Reshaping a nanobody interface against RidA

The target is bacterial RidA, an enamine deaminase. Its site is mostly a face of β-strands, where hydrophobic side chains lie among a few polar ones, bordered by loops near the N-terminus.

The target sequence: MASKRQVVNIPGLAHRAPIPNGAKIGNMVFSSAISGRDTETDKLPEEPDRQAEALFRNIRTFMKNAGATPDNIAHMTVFLKEEKLRDSINKEWVKMFPDEKDRPARHAVTGELRGGMLFQIELIAVL

The starting nanobody: DVQLVESGGGLVQPGGSLRLSCAASESIFGFSFMAWYRQGPGEQRELVAVITRGGFAIYADSVKGRFTISRDNAKNMVYLLMSNLRPEDTAVYYCNRLLSGPWGQGTQVTVSS

This is the structural model for those sequences.
């Protein structure tokens, strides 16, 4: 794998820390934690289904800016504030990956999230 | 910025094993990825392995099946277990935060008969 990173960003979703939204290294793409902030309104929707929709829109934008599509996603780590919120993720998951025989691997972790976030997603894609 | 200190390198014969350690000066729990890179003589630094916060790992083709990356978030440690070592694995090995952050001094691995 080549070591030089090609930065991938989502306009309007910059981290406070000096890190990009992700990087392309060779044929692999890695994201930092992507949130469900709506980049048009600059707000974090309070309702779980709306926040999950915004999150998956941000994932599509990230993948496009990496020169790829959701079909290239190999693995998602899903951070949930509470276990019951999984249903909102699953709703968007089946929209993005409708073929049950062609889905990424997924791992969910429940834990504290700051600032009204109900979800974050980190992903690995292979081109 | 986090400080990363690599250790565990050494001289080993082909077919041998080594376990590299990376100690972080701060919590690594929030880091999306931790990685091992290596740099051979006269070569550019190359990515060897990456591990997610949740423990999913991915490897360069050249080391797949022989190397295992792991992380212990509670101890702020990252490891690289290297087995069936080859002369081509000779390099300085570095751990890194992948998306950002400084490089440590690295740890030298030398594989020769």
């Amino acid at each position: 794998m080549a070591s030089k990173r090609q930065v991938v960003n989502i306009p309007g979703l910059a981290h406070r820390a000096p890190i990009p939204n992700g990087a392309k290294i060779g044929n692999m793409v890695f994201s930092s934690a992507i949130s469900g902030r709506d980049t048009e309104t600059d707000k974090l929707p309070e309702e779980p289904d709306r926040q999950a929709e915004a999150l998956f829109r941000n994932i599509r934008t990230f993948m496009k800016n990496a020169g790829a599509t959701p079909d290239n996603i190999a693995h998602m780590t899903v951070f949930l504030k509470e276990e019951k919120l999984r249903d909102s993720i699953n709703k968007e998951w089946v929209k993005m990956f409708p073929d049950e025989k062609d889905r990424p691997a997924r791992h969910a972790v429940t834990g504290e999230l700051r600032g009204g976030m109900l979800f974050q997603i980190e992903l690995i894609a292979v081109l | 910025d986090v400080q990363l200190v690599e250790s565990g390198g050494g001289l080993v014969q082909p077919g041998g094993s080594l376990r590299l350690s990376c100690a972080a000066s701060e919590s690594i729990f929030g880091f999306s990825f931790m990685a091992w890179y290596r740099q051979g003589p006269g070569e550019q630094r190359e990515l060897v392995a990456v591990i997610t916060r949740g423990g999913f790992a991915i490897y360069a083709d050249s080391v797949k099946g022989r190397f295992t990356i792991s992380r212990d978030n509670a101890k702020n440690m990252v490891y690289l277990l290297m087995s069936n070592l080859r002369p081509e694995d000779t390099a300085v090995y570095y751990c890194n935060r992948l998306l950002s952050g400084p490089w440590g001094q690295g740890t030298q691995v030398t594989v020769s008969s």

Numbering runs sequentially along each chain, without an antibody scheme. Every structure and effect here comes from computational prediction, not measurement.

At the start, nanobody residues Phe33, Val50, Ile58 and Leu98 surround the target's Phe30, while the nanobody's Ser32 and Arg53 meet the target's Glu122. Each candidate changes one nanobody residue in the reference, meaning the best design so far, and is compared with it.

We begin in CDR3 with S100F, at a serine that only grazes the target's Pro18 and Ile19. The predicted outcome is a loss of binding. No reliable pose emerges, so we can only guess that the ring is too bulky here.

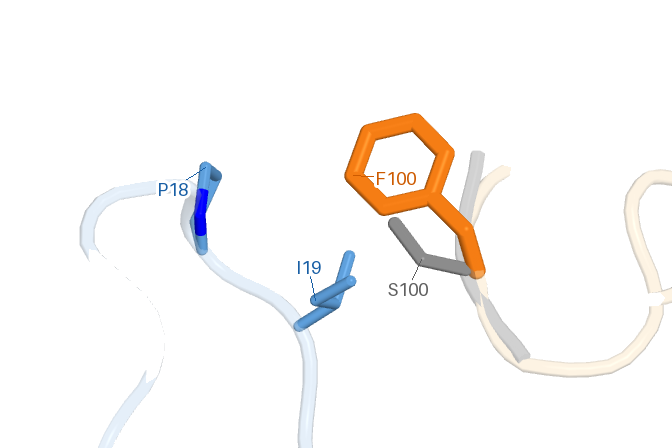
S100F near the target's Pro18 and Ile19, with the old side chain gray, the new one orange and target residues blue. In every panel, a dashed line is a polar contact in that particular model; some don't hold up in repeat predictions, and the text doesn't count them.

Next door, L99W replaces a leucine resting on the target's Gly22, Ala23 and Ser32. Predicted affinity falls sharply, and the complex cannot be placed with confidence. Such small target residues let a side chain approach the backbone closely, perhaps leaving no room for an indole.

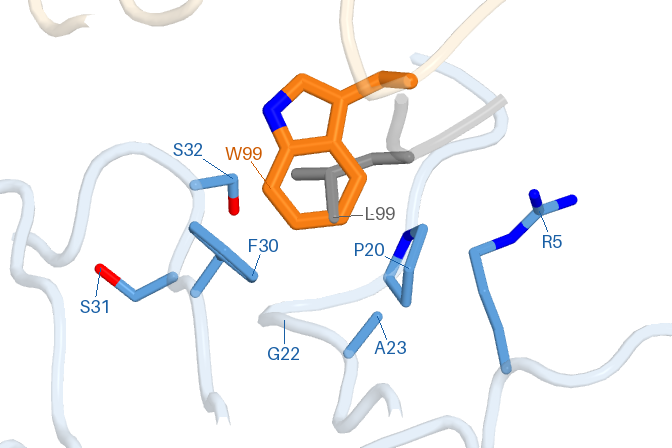
L99W with the target's Arg5, Pro20, Gly22, Ala23, Phe30, Ser31 and Ser32.

S100K puts a positive charge where the serine brushes the target's Pro18 and Ile19. It produces a large loss in modelled binding, again without a trustworthy pose. Since both an aromatic and a charged replacement fare badly, size may be the common problem.

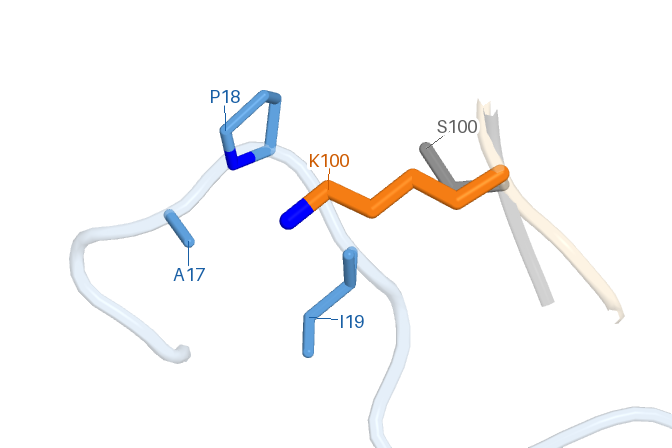
S100K laid onto the reference's pose, beside the target's Ala17, Pro18 and Ile19.

In CDR2, I58V trims an isoleucine that lies against the target's Met28 and Phe30. Predicted engagement improves, and this becomes the reference. Valine keeps those partners and adds the target's Ile124, while nanobody Leu47 reaches the target's Phe30 and nanobody Phe56 shifts from the target's Ile124 to Ala105. Some contacts go, including the backbone hydrogen bond from nanobody Leu98 to the target's Arg5. Removing a methyl group seems to let the surfaces settle differently.

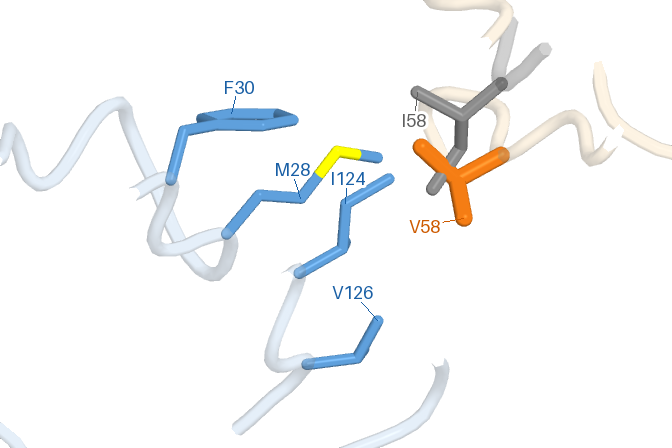
I58V with the target's Met28, Phe30, Ile124 and Val126.

F33Y adds a hydroxyl to the CDR1 ring that sits on the target's Phe30 and Ile124. Computed affinity rises, and the change is kept alongside I58V. Tyrosine preserves the packing and hydrogen-bonds to the target backbone at Ser31 and Leu123, and nanobody Leu98 regains its bond to the target's Arg5. Burying a hydroxyl is costly unless it finds partners, and here the main chain appears to supply them.

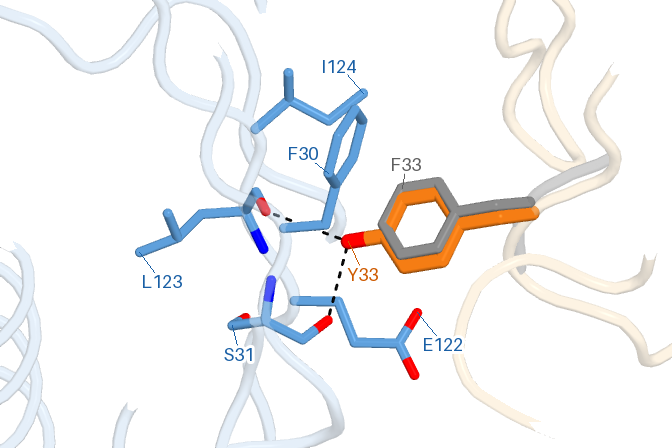
F33Y with the target's Phe30, Ser31, Glu122, Leu123 and Ile124.

T52L swaps a CDR2 threonine touching the target's Ile124 for a larger, nonpolar residue. The change costs predicted binding. Leucine reaches the target's His75 as well, but nanobody Val58 loses Ile124, and nanobody Phe56 trades the target's Ala74 for Ile124. The leucine may be disturbing its neighbours more than it helps.

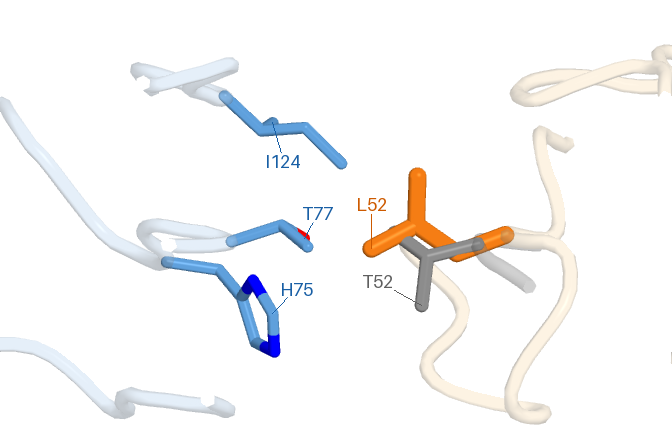
T52L with the target's His75, Thr77 and Ile124.

F56M alters the CDR2 ring covering the target's Ala74, His75 and Ala105. Modelled engagement is much weaker. Methionine touches the target's His75 and Ile124 but leaves both alanines, and nanobody Thr52 and Val58 also lose packing. Gains elsewhere, including a salt bridge from nanobody Arg53 to the target's Glu122, do not compensate. A flexible chain probably cannot replace a broad, flat ring.

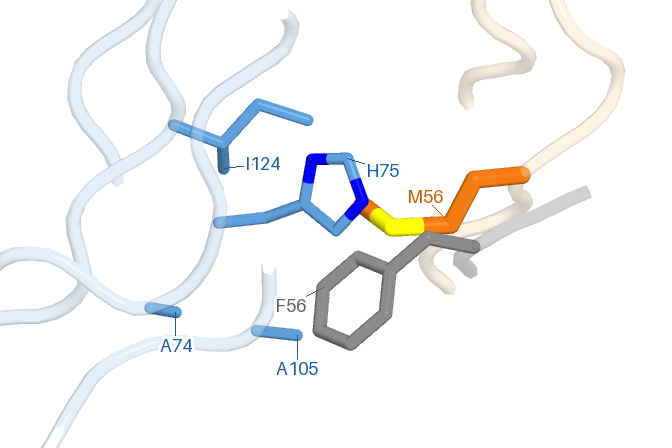
F56M with the target's Ala74, His75, Ala105 and Ile124.

V50F enlarges a CDR2 valine that abuts the target's Phe30. Predicted affinity drops steeply, with no dependable pose. Several nanobody side chains already crowd around that target ring, so another aromatic probably does not fit.

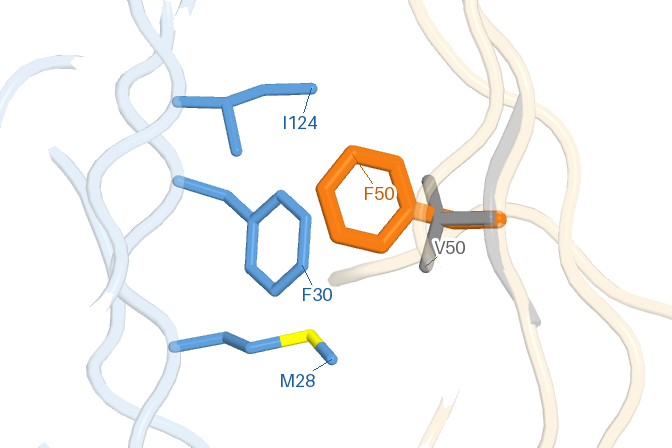
V50F laid onto the reference's pose, beside the target's Met28, Phe30 and Ile124.

T52N puts an amide in place of the threonine against the target's Ile124. It yields a gain in computed binding and joins I58V and F33Y in the reference. Asparagine holds the packing and adds a hydrogen bond to the target's His75. Leucine, of similar shape, also reaches that histidine, so the advantage likely lies in offering it a polar partner.

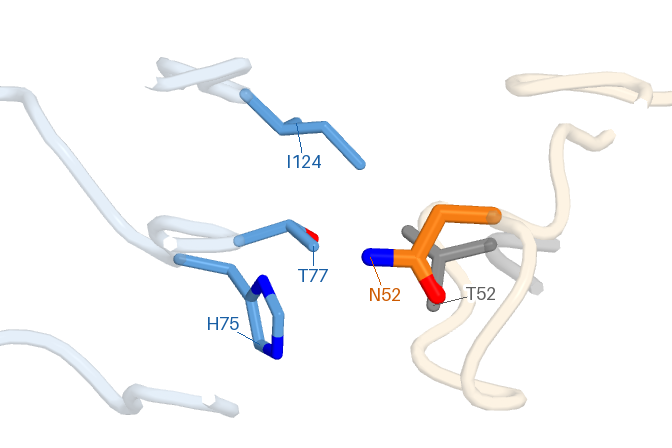
T52N with the target's His75, Thr77 and Ile124.

L98K changes the CDR3 leucine that lies on the target's Ile25 and Phe30 and bonds through its backbone to Arg5. The predicted result is a major loss. Lysine gives up both packing and bond, merely skimming Arg5, although nanobody Leu99 picks up the target's Phe30. A positive charge is presumably unwelcome on a hydrophobic patch beside an arginine.

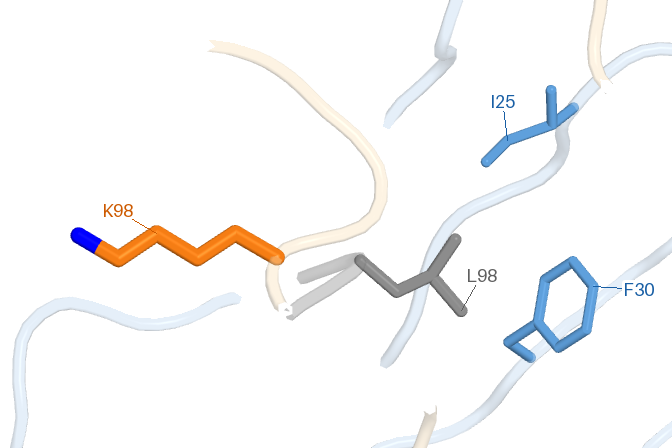
L98K with the target's Ile25 and Phe30.

V50I adds just one carbon to the valine against the target's Phe30. Computed affinity is far lower, and no convincing pose is found. Taken with V50F, this suggests that valine already fills the available space.

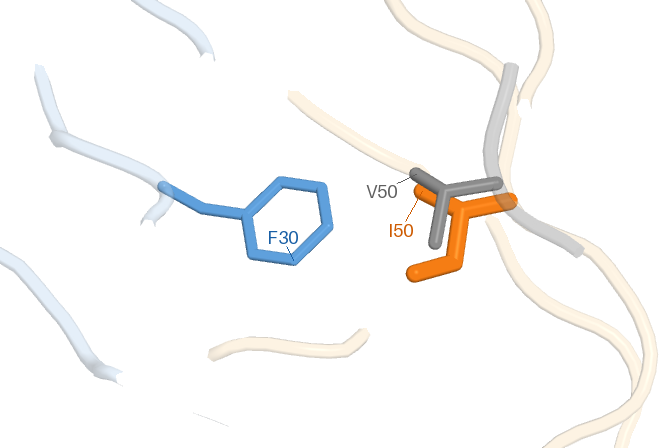
V50I with the target's Phe30.

Y33F removes the hydroxyl from the tyrosine that contacts the target's Phe30, Ser31 and Ile124 and bonds to the backbone of Ser31 and Leu123. The reversal weakens predicted binding. The ring stays on Phe30 and Ile124, but the hydrogen bonds and the Ser31 packing vanish, supporting the hydroxyl's value with Asn52 now in the nanobody.

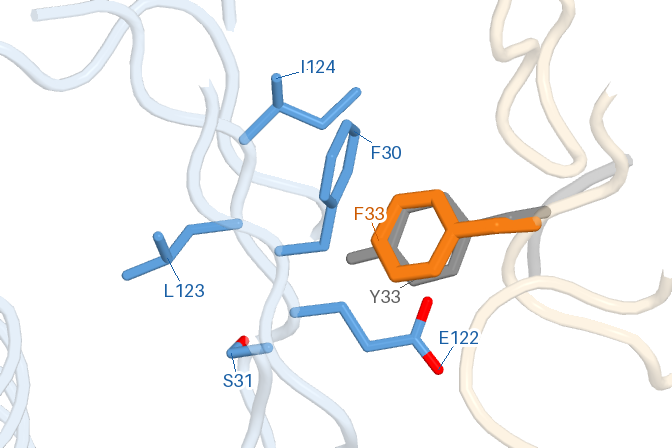
Y33F with the target's Phe30, Ser31, Glu122, Leu123 and Ile124.

F56I sets a branched aliphatic where the ring spans the target's Ala74, His75 and Ala105. Modelled engagement suffers badly. Isoleucine retains only His75, and nanobody Asn52 loses both its hydrogen bond and its packing. As with methionine, hydrophobicity alone seems insufficient, and the ring may also help seat position 52.

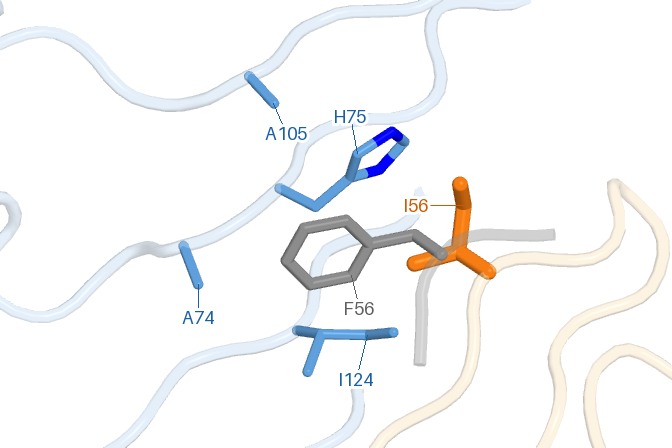
F56I with the target's Ala74, His75, Ala105 and Ile124.

L99P replaces a leucine that by now only lightly touches the target's Ala23, Ser31 and Ser32. Predicted affinity declines. The backbone hydrogen bond to the target's Arg5 moves from nanobody Leu98 to the proline. That exchange hardly explains the loss, though proline may constrain CDR3 unfavorably.

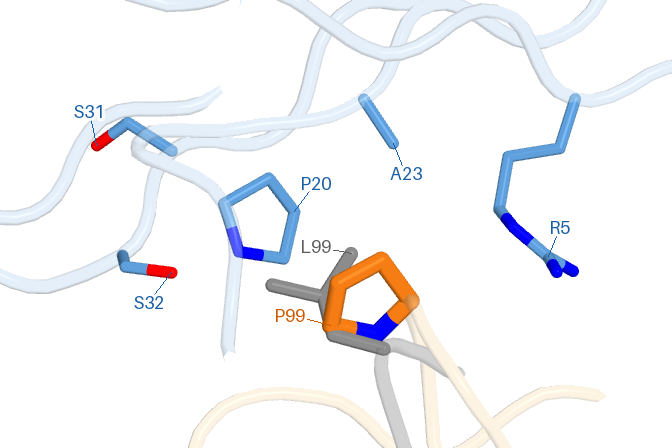
L99P with the target's Arg5, Pro20, Ala23, Ser31 and Ser32.

Y33R substitutes arginine for the tyrosine wedged against the target's Phe30 and Ile124 and bonded to the backbone of Ser31 and Leu123. It brings a large loss in computed binding and no credible pose. Although the target's Glu122 is nearby, the likely cost is placing a charge in a hydrophobic spot suited to a ring.

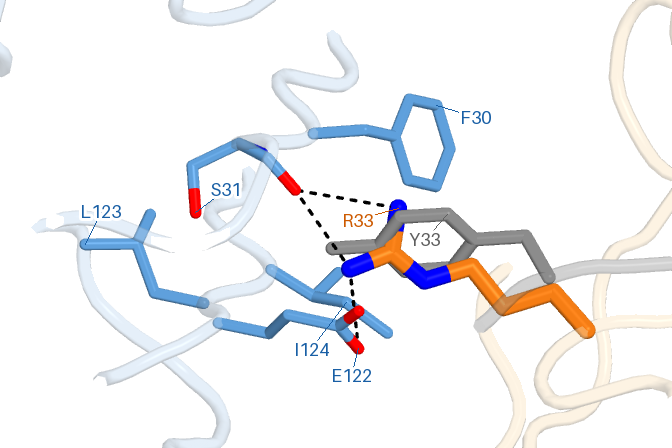
Y33R with the target's Phe30, Ser31, Glu122, Leu123 and Ile124.

S32V changes the nanobody's CDR1 serine, which hydrogen-bonds to the target's Glu122. The predicted effect on engagement is a loss. Valine touches the glutamate but cannot bond through its side chain, and nanobody Asn52 lets go of the target's His75 and Ile124. The carboxylate apparently prefers a small polar neighbour.

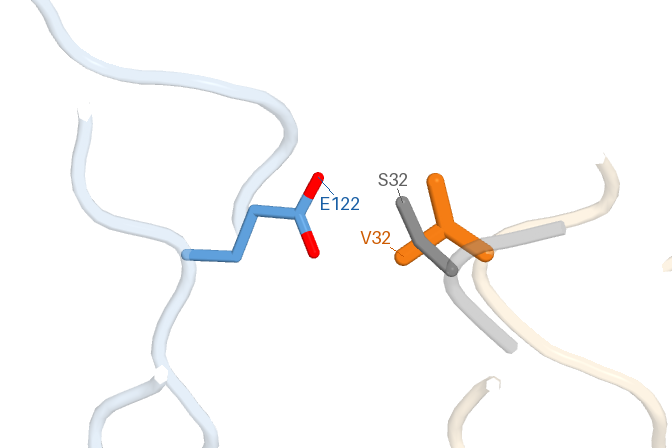
S32V with the target's Glu122.

The best design overall carries F33Y/T52N/I58V. It is predicted to bind far better than the start, though its modelled interface is only moderately confident.

Its sequence: DVQLVESGGGLVQPGGSLRLSCAASESIFGFSYMAWYRQGPGEQRELVAVINRGGFAVYADSVKGRFTISRDNAKNMVYLLMSNLRPEDTAVYYCNRLLSGPWGQGTQVTVSS

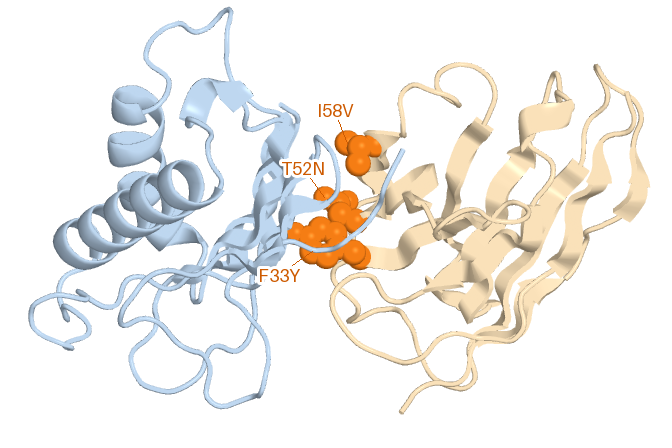
The whole final complex, with the target pale blue, the nanobody pale orange and side chains differing from the start as orange spheres.

The predictions favor a snug hydrophobic fit around the target's Phe30 and Ile124. On the nanobody, that means valines at 50 and 58, leucine at 98 covering the target's Ile25 and Phe30, and tyrosine at 33, which both packs and bonds to the target backbone. They also favor phenylalanine at 56 across the target's Ala74, His75 and Ala105, asparagine at 52 for the target's His75, and serine at 32 for the target's Glu122.

They disfavor extra bulk at nanobody positions 50, 99 and 100, proline at 99, positive charge at 33 or 98, aliphatic replacements for the ring at 56, and nonpolar side chains at 32 and 52. In these models, the target rewards close fit and well-placed hydrogen bonds more than added size.